Side-chain replacements in a minibinder against a Pseudonocardia Asp23 family protein

The target, an Asp23 family protein from Pseudonocardia or possibly one domain of it, has the sequence: MNDIDVTDMNDTDIPVPPESGSCADTTHQAAAAVAAAVRACPLVAGLHPGDRDHTRTDHPDRDPVLGVRLDAGTVVVGVVGYHPTRVEDLARAVRRAVRGLHPDADVTVCVEDMLPTGPEPQ

The starting minibinder, 70 residues long, has the sequence: NFSSEKEVKEYLEKNFSDEDSKFILKRFEYYSGNFEGISLIDIKKDGKNNFELKTKDKDGEEFILFLRPR

Backbone model:
Amino acid sequence: MNDIDVTDMNDTDIPVPPESGSCADTTHQAAAAVAAAVRACPLVAGLHPGDRDHTRTDHPDRDPVLGVRLDAGTVVVGVVGYHPTRVEDLARAVRRAVRGLHPDADVTVCVEDMLPTGPEPQ
Amino acid sequence: NFSSEKEVKEYLEKNFSDEDSKFILKRFEYYSGNFEGISLIDIKKDGKNNFELKTKDKDGEEFILFLRPR
């Protein structure tokens, strides 16, 4: 037999969180947590990736998190609100939700629309 | 920056067509109700009936408001 009982395979430790085996997994999970916090805001109708689809967090194996981008210390969030909410109240609520998770983050809130979509001026 | 309806209208009259100015004002009224408590920093046209407003709330925090075509 052998002495490998002493060499307890736990000492060579496989990383404990198998679901988070990469930088992409950690970033996607953080973005998903932000998205969940923002969706919980009563003023938020939904997340929005922007017209050019740049406000998002991609992952090689998982669905992208639309409406959240994590840029080195900055969190960018795109949202849709409900009329007749004042747009500044929406932005402040979203910022507060993000800072609940990341108290020191720089937060950029992008208000993409309000529902129902505003009437086109005559 | 522009923090009153008069200042915003003067800026729009000087820098944008009447058509664009009307669109911007109507959409902004819909989203915000008025200019009180908001300071406009800049307005950028990104296409027909497509504008990006850099704004600042009363606490000095910036956010971006997109005014988009229907």

The site centres on a target strand running through V109, C110 and V111, which pairs with the binder's third strand. Beside it, a target helix presents V87, E88, A91 and the basic R92, R95 and R99, while target loops supply D51, R52, R86 and E112. All structures and binding effects described here are computed, not measured. Each design makes one replacement in the parent, the best binder up to that point.

The first design, N34D, alters a binder loop asparagine that hydrogen bonds to target R86. The replacement makes predicted binding essentially no different. Aspartate forms a salt bridge with the same arginine, perhaps gaining no more than it costs to strip water from the charges.

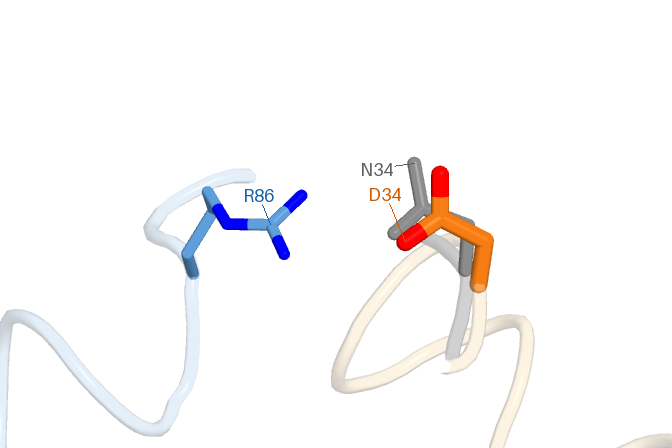
N34D beside target R86, with the old side chain in gray, the new one in orange and target residues in blue. Each close-up shows one of several predicted models, with close polar atoms joined by dashes; only those that persist from model to model count as bonds in the text.

In the binder's second helix, R27L replaces an arginine that hydrogen bonds to the backbone of target G118. Predicted binding is worse than that of the parent. Leucine finds no lasting partner, probably because it lacks both the reach and the hydrogen bond donors of arginine.

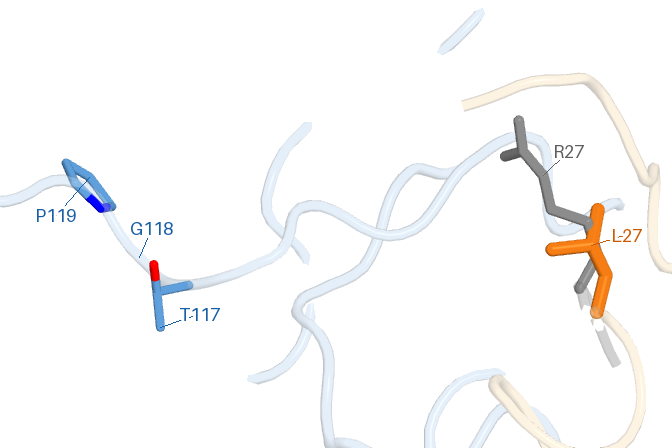
R27L with target T117, G118 and P119.

Binder loop residue D59 forms a salt bridge with target R92. Assuming the binder acquires D59F, the complex is expected to be about as stable as before. The phenylalanine lies against R92, and this contact may compensate for the lost charge pair.

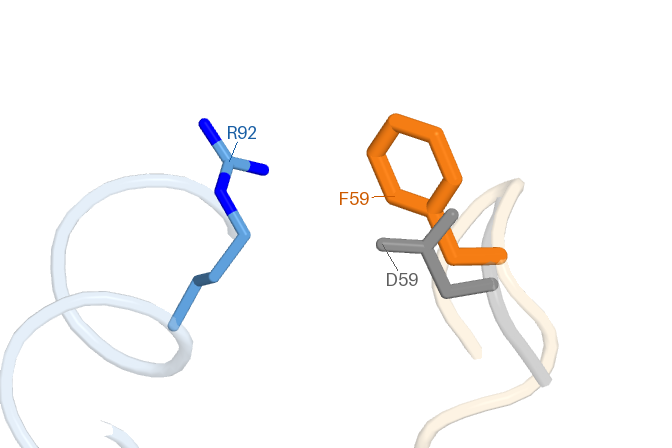
D59F with target R92.

R68L changes a binder loop arginine that rests against target D51 and forms salt bridges with both D51 and E112. The computed effect is a large drop in affinity. Leucine only grazes the two acids, and new contacts elsewhere do not make up the loss, which suggests that this acidic patch needs a positive partner.

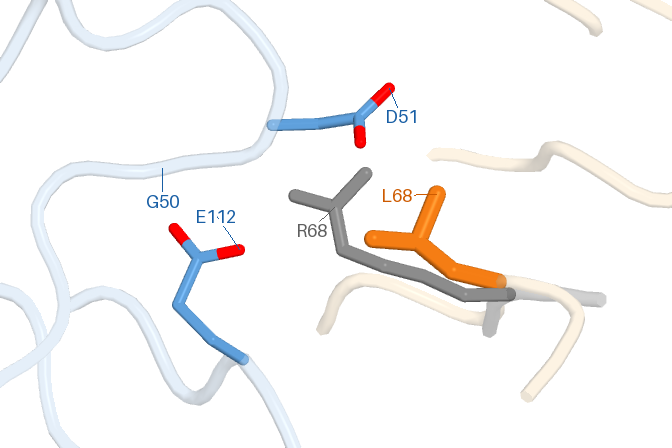
R68L with target G50, D51 and E112.

Y30H replaces a tyrosine in the binder's second helix that lies against target H83, T117, G118 and P119 and hydrogen bonds to the backbone of P116. It makes modelled binding weaker. Histidine retains only the bond from its own backbone to target H83, so the smaller ring seems unable to span the surface that tyrosine covers.

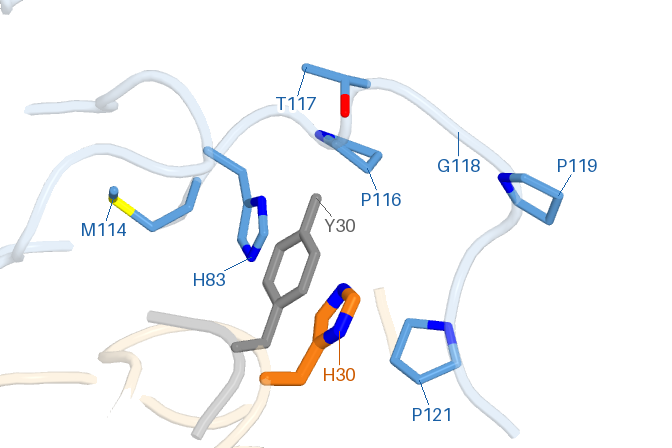
Y30H with target H83, M114, P116 to P119 and P121.

On the binder's third strand, E62 hydrogen bonds through its backbone to target R95. Predicted binding after E62L is on par with that of the parent. Leucine keeps the bond, as is reasonable for a contact that does not use the binder's side chain.

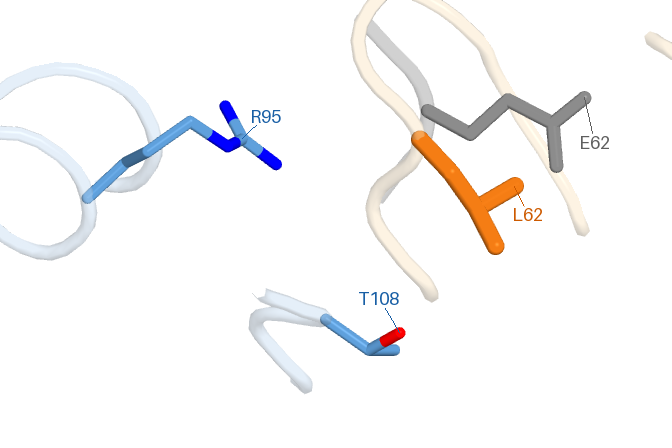
E62L with target R95 and T108.

Further along that strand, I64 pairs its backbone with target V109 and V111 and leans on C110. With I64L, the modelled complex is about as stable as before. All these contacts persist, suggesting that the branching of the side chain matters little.

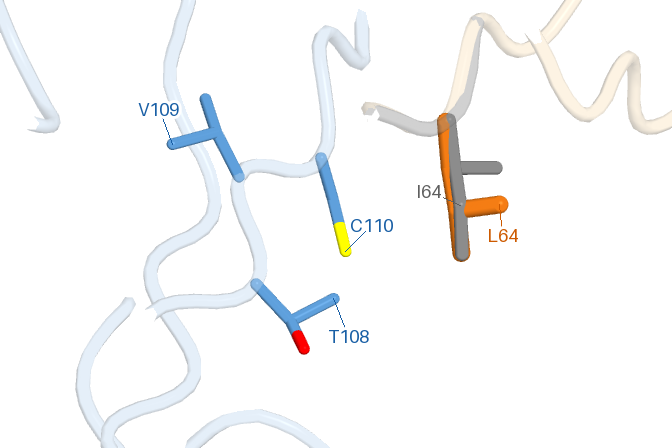
I64L with target T108, V109 and C110.

F66I replaces a binder strand residue that contacts target C110 and E112 and shares a backbone hydrogen bond with V111. Its effect is to raise predicted affinity. Isoleucine keeps the backbone bond and the E112 contact but leaves C110. Elsewhere, binder Y31 reaches target V87 and binder K48 bonds to the backbone of target D51, while the salt bridge from binder D46 to target R52 is among the contacts lost. A smaller side chain may let the interface settle differently, though no single contact explains the gain. This design becomes the parent.

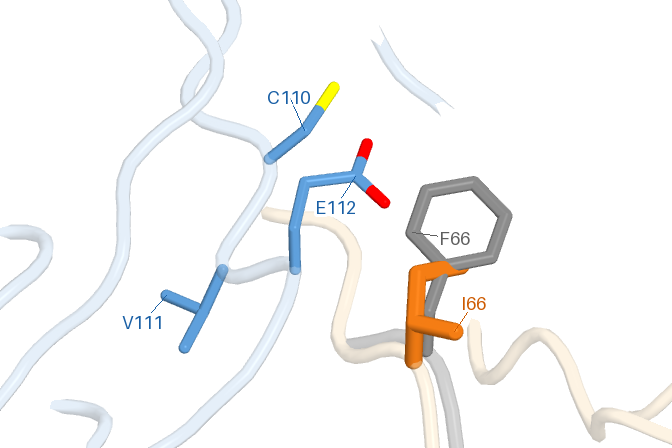
F66I with target C110, V111 and E112.

In this parent, binder R68 forms salt bridges with target D51 and E112, bonds to the E112 backbone and touches D113. R68A makes predicted binding weaker. Alanine has only marginal contact with D51, and the missing charge pairs are again the likely cause.

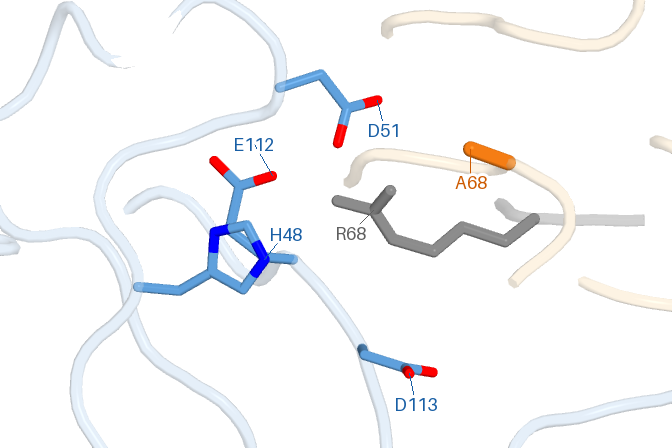
R68A with target H48, D51, E112 and D113.

Binder loop residue I38 rests against target E88. Computed binding after I38L is about level with that of the parent. Leucine makes no persistent contact, but shifts elsewhere, including a salt bridge from binder K58 to target D89, may offset this.

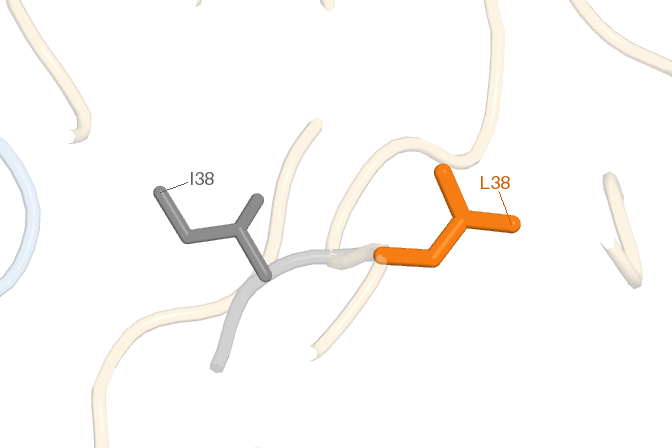
I38L, with the old binder laid onto the new pose.

F63, on the binder's third strand, sits among target V87, E88, A91 and V109. If the binder acquires F63V, the complex is predicted to be less stable. Valine reaches only A91 and appears too short to fill the space between the target's helix and strand.

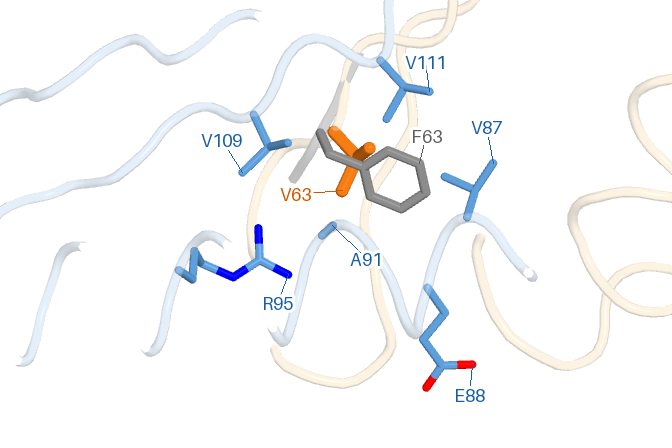
F63V with target V87, E88, A91, R95, V109 and V111.

I64V shortens the binder residue that pairs with target V109 and V111 and touches C110. It leaves computed affinity about unchanged. Valine preserves the same contacts, as leucine does, which points to the backbone as the main contributor here.

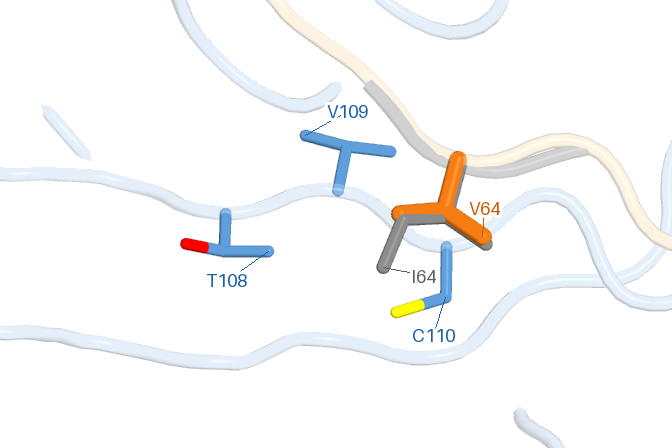
I64V with target T108, V109 and C110.

F63Q puts a polar side chain in place of the binder ring that contacts target V87, E88, A91 and V109. It makes predicted binding little different. Glutamine loses V87 but still meets the others and adds a hydrogen bond to target R95. Its length and this bond plausibly supply what valine cannot. The parent keeps F63.

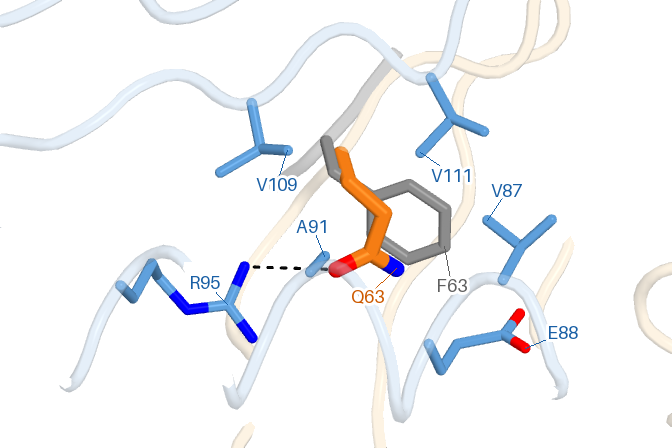
F63Q with target V87, E88, A91, R95, V109 and V111.

R68H exchanges the binder arginine that bridges target D51 and E112 and touches D113. Modelled binding is worse than that of the parent. Histidine hydrogen bonds to D51 and the E112 backbone but forms no salt bridge. It is shorter and mostly uncharged at neutral pH, and hydrogen bonds alone seem insufficient.

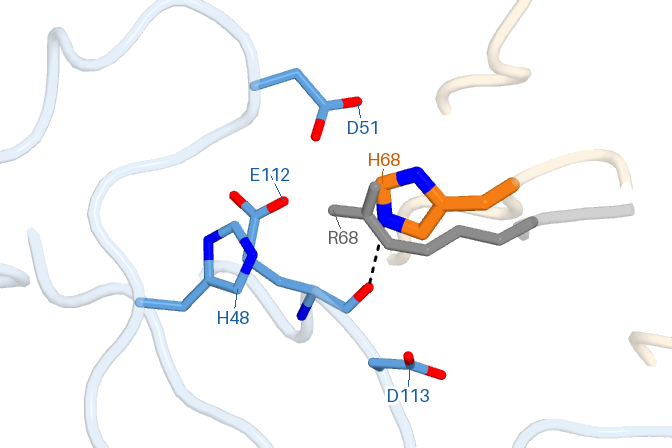
R68H with target H48, D51, E112 and D113.

Binder loop residue E36 only brushes target E88. Given E36D, the complex is expected to remain about as stable. Aspartate has no regular partner on the target, so there is probably little at stake at this position.

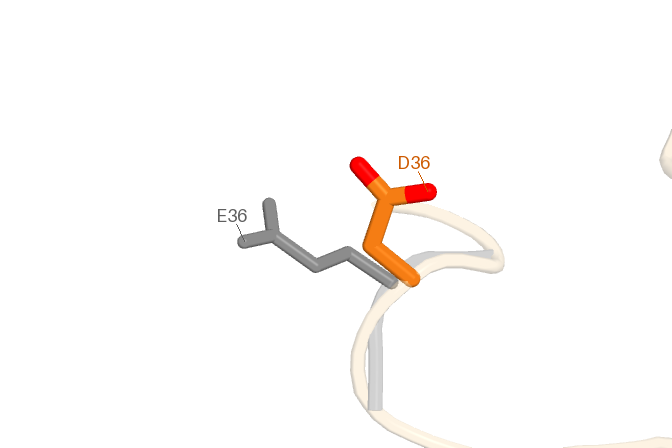
E36D in its binder loop.

S32G removes a binder loop serine that hydrogen bonds to target E88. The replacement raises predicted affinity. Glycine takes over the backbone hydrogen bond to target V87 from binder Y31, which now lies against target V111. Binder Y30 also meets target M114, and binder R27 forms a salt bridge with target D113. Glycine's conformational freedom may let the loop and adjoining helix seat better. This design, which retains F66I, becomes the parent.

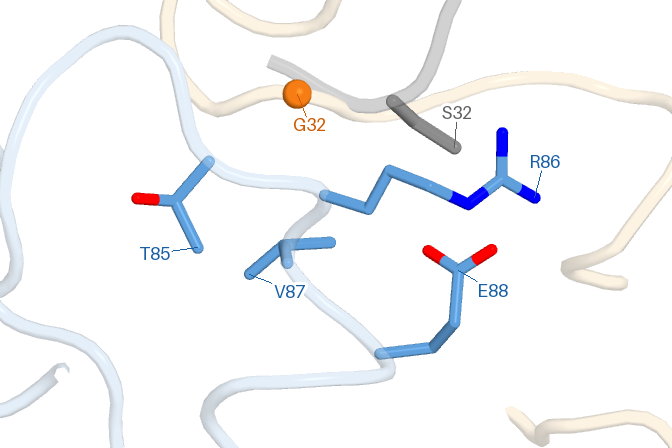
S32G with target T85, R86, V87 and E88.

The neighbouring binder residue, G33, makes only glancing contact with target V87. G33A makes computed binding weaker. Alanine touches V87 just as lightly, but the links from binder R27 to target D113, binder Y31 to the target E112 backbone and binder N34 to target E88 disappear. The added methyl group may restrict the loop and partly undo its new arrangement.

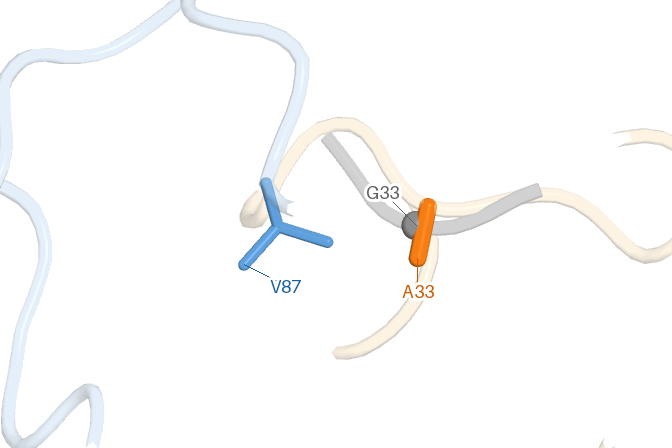
G33A with target V87.

F63Y adds a hydroxyl to the binder ring lodged among target V87, E88, A91 and V109. Predicted binding falls below that of the parent. Tyrosine loses contact with target E88, as do binder N34 and I38, and binder D57 comes close to that like-charged residue. The hydroxyl may be hard to accommodate on a rigid ring, whereas flexible glutamine can place its polar end elsewhere.

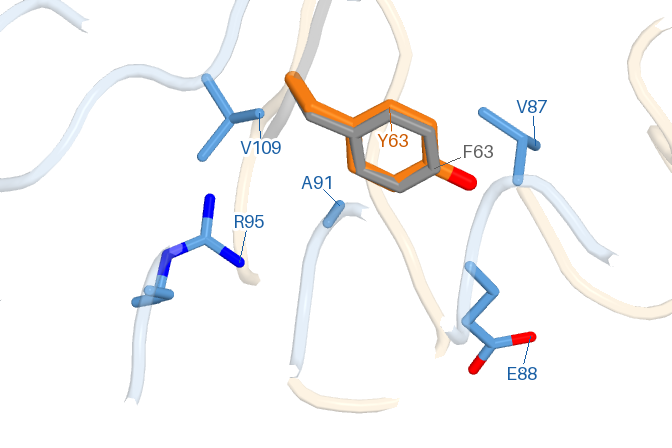
F63Y with target V87, E88, A91, R95 and V109.

In the current parent, binder N34 hydrogen bonds to target E88. Assuming the binder acquires N34Q, the modelled complex is less stable. Glutamine bonds to target R86 instead, and the links from binder R27 to target D113 and binder Y31 to the target E112 backbone are lost. Since aspartate is tolerated in the starting design, extra length may be the difficulty, although the two parents differ.

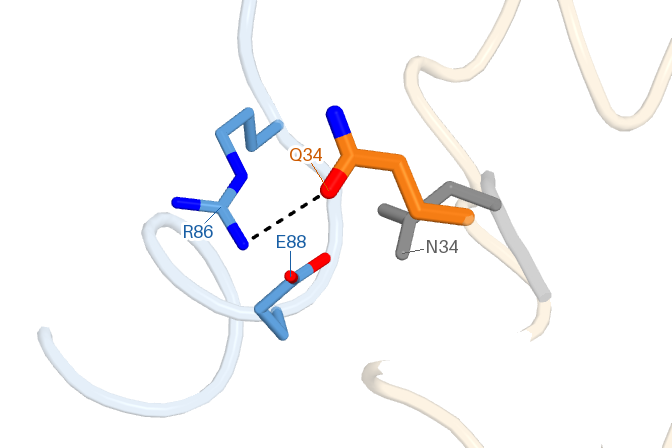
N34Q with target R86 and E88.

The best design overall is S32G/F66I, which is predicted to bind far better than the starting minibinder and has a confidently modelled interface. Its sequence is: NFSSEKEVKEYLEKNFSDEDSKFILKRFEYYGGNFEGISLIDIKKDGKNNFELKTKDKDGEEFILILRPR

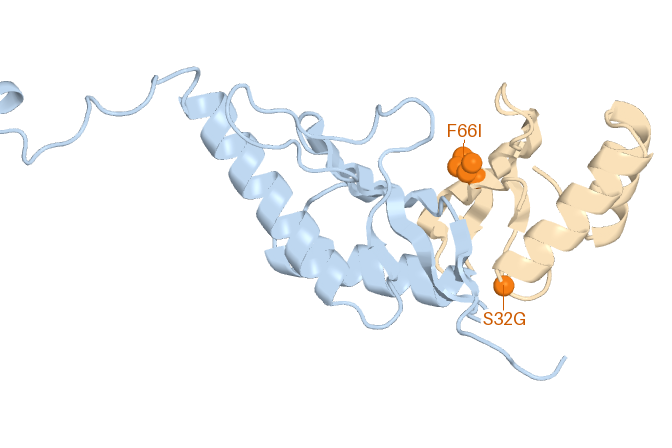
The whole final complex, with the target in pale blue, the binder in pale orange and the S32G/F66I positions as orange spheres.

The predictions favor a binder that pairs its backbone with target V109 and V111 through positions 64 and 66. Isoleucine, leucine and valine all serve at 64, while isoleucine is preferred to phenylalanine at 66. Binder position 63 needs a side chain that reaches target E88, A91 and V109 together, as phenylalanine and glutamine do and valine and tyrosine do not. At binder position 68, arginine facing target D51 and E112 is favored over every alternative tried.

In the binder's second helix and the following loop, the predictions favor arginine at 27, tyrosine at 30, glycine at both 32 and 33, and a short polar residue at 34. Binder positions 36, 38, 59 and 62 tolerate the one replacement tried at each, without gain. The changes to avoid are removing the arginine at 27 or 68, shrinking the ring at 30, and enlarging the loop residues at 33 or 34.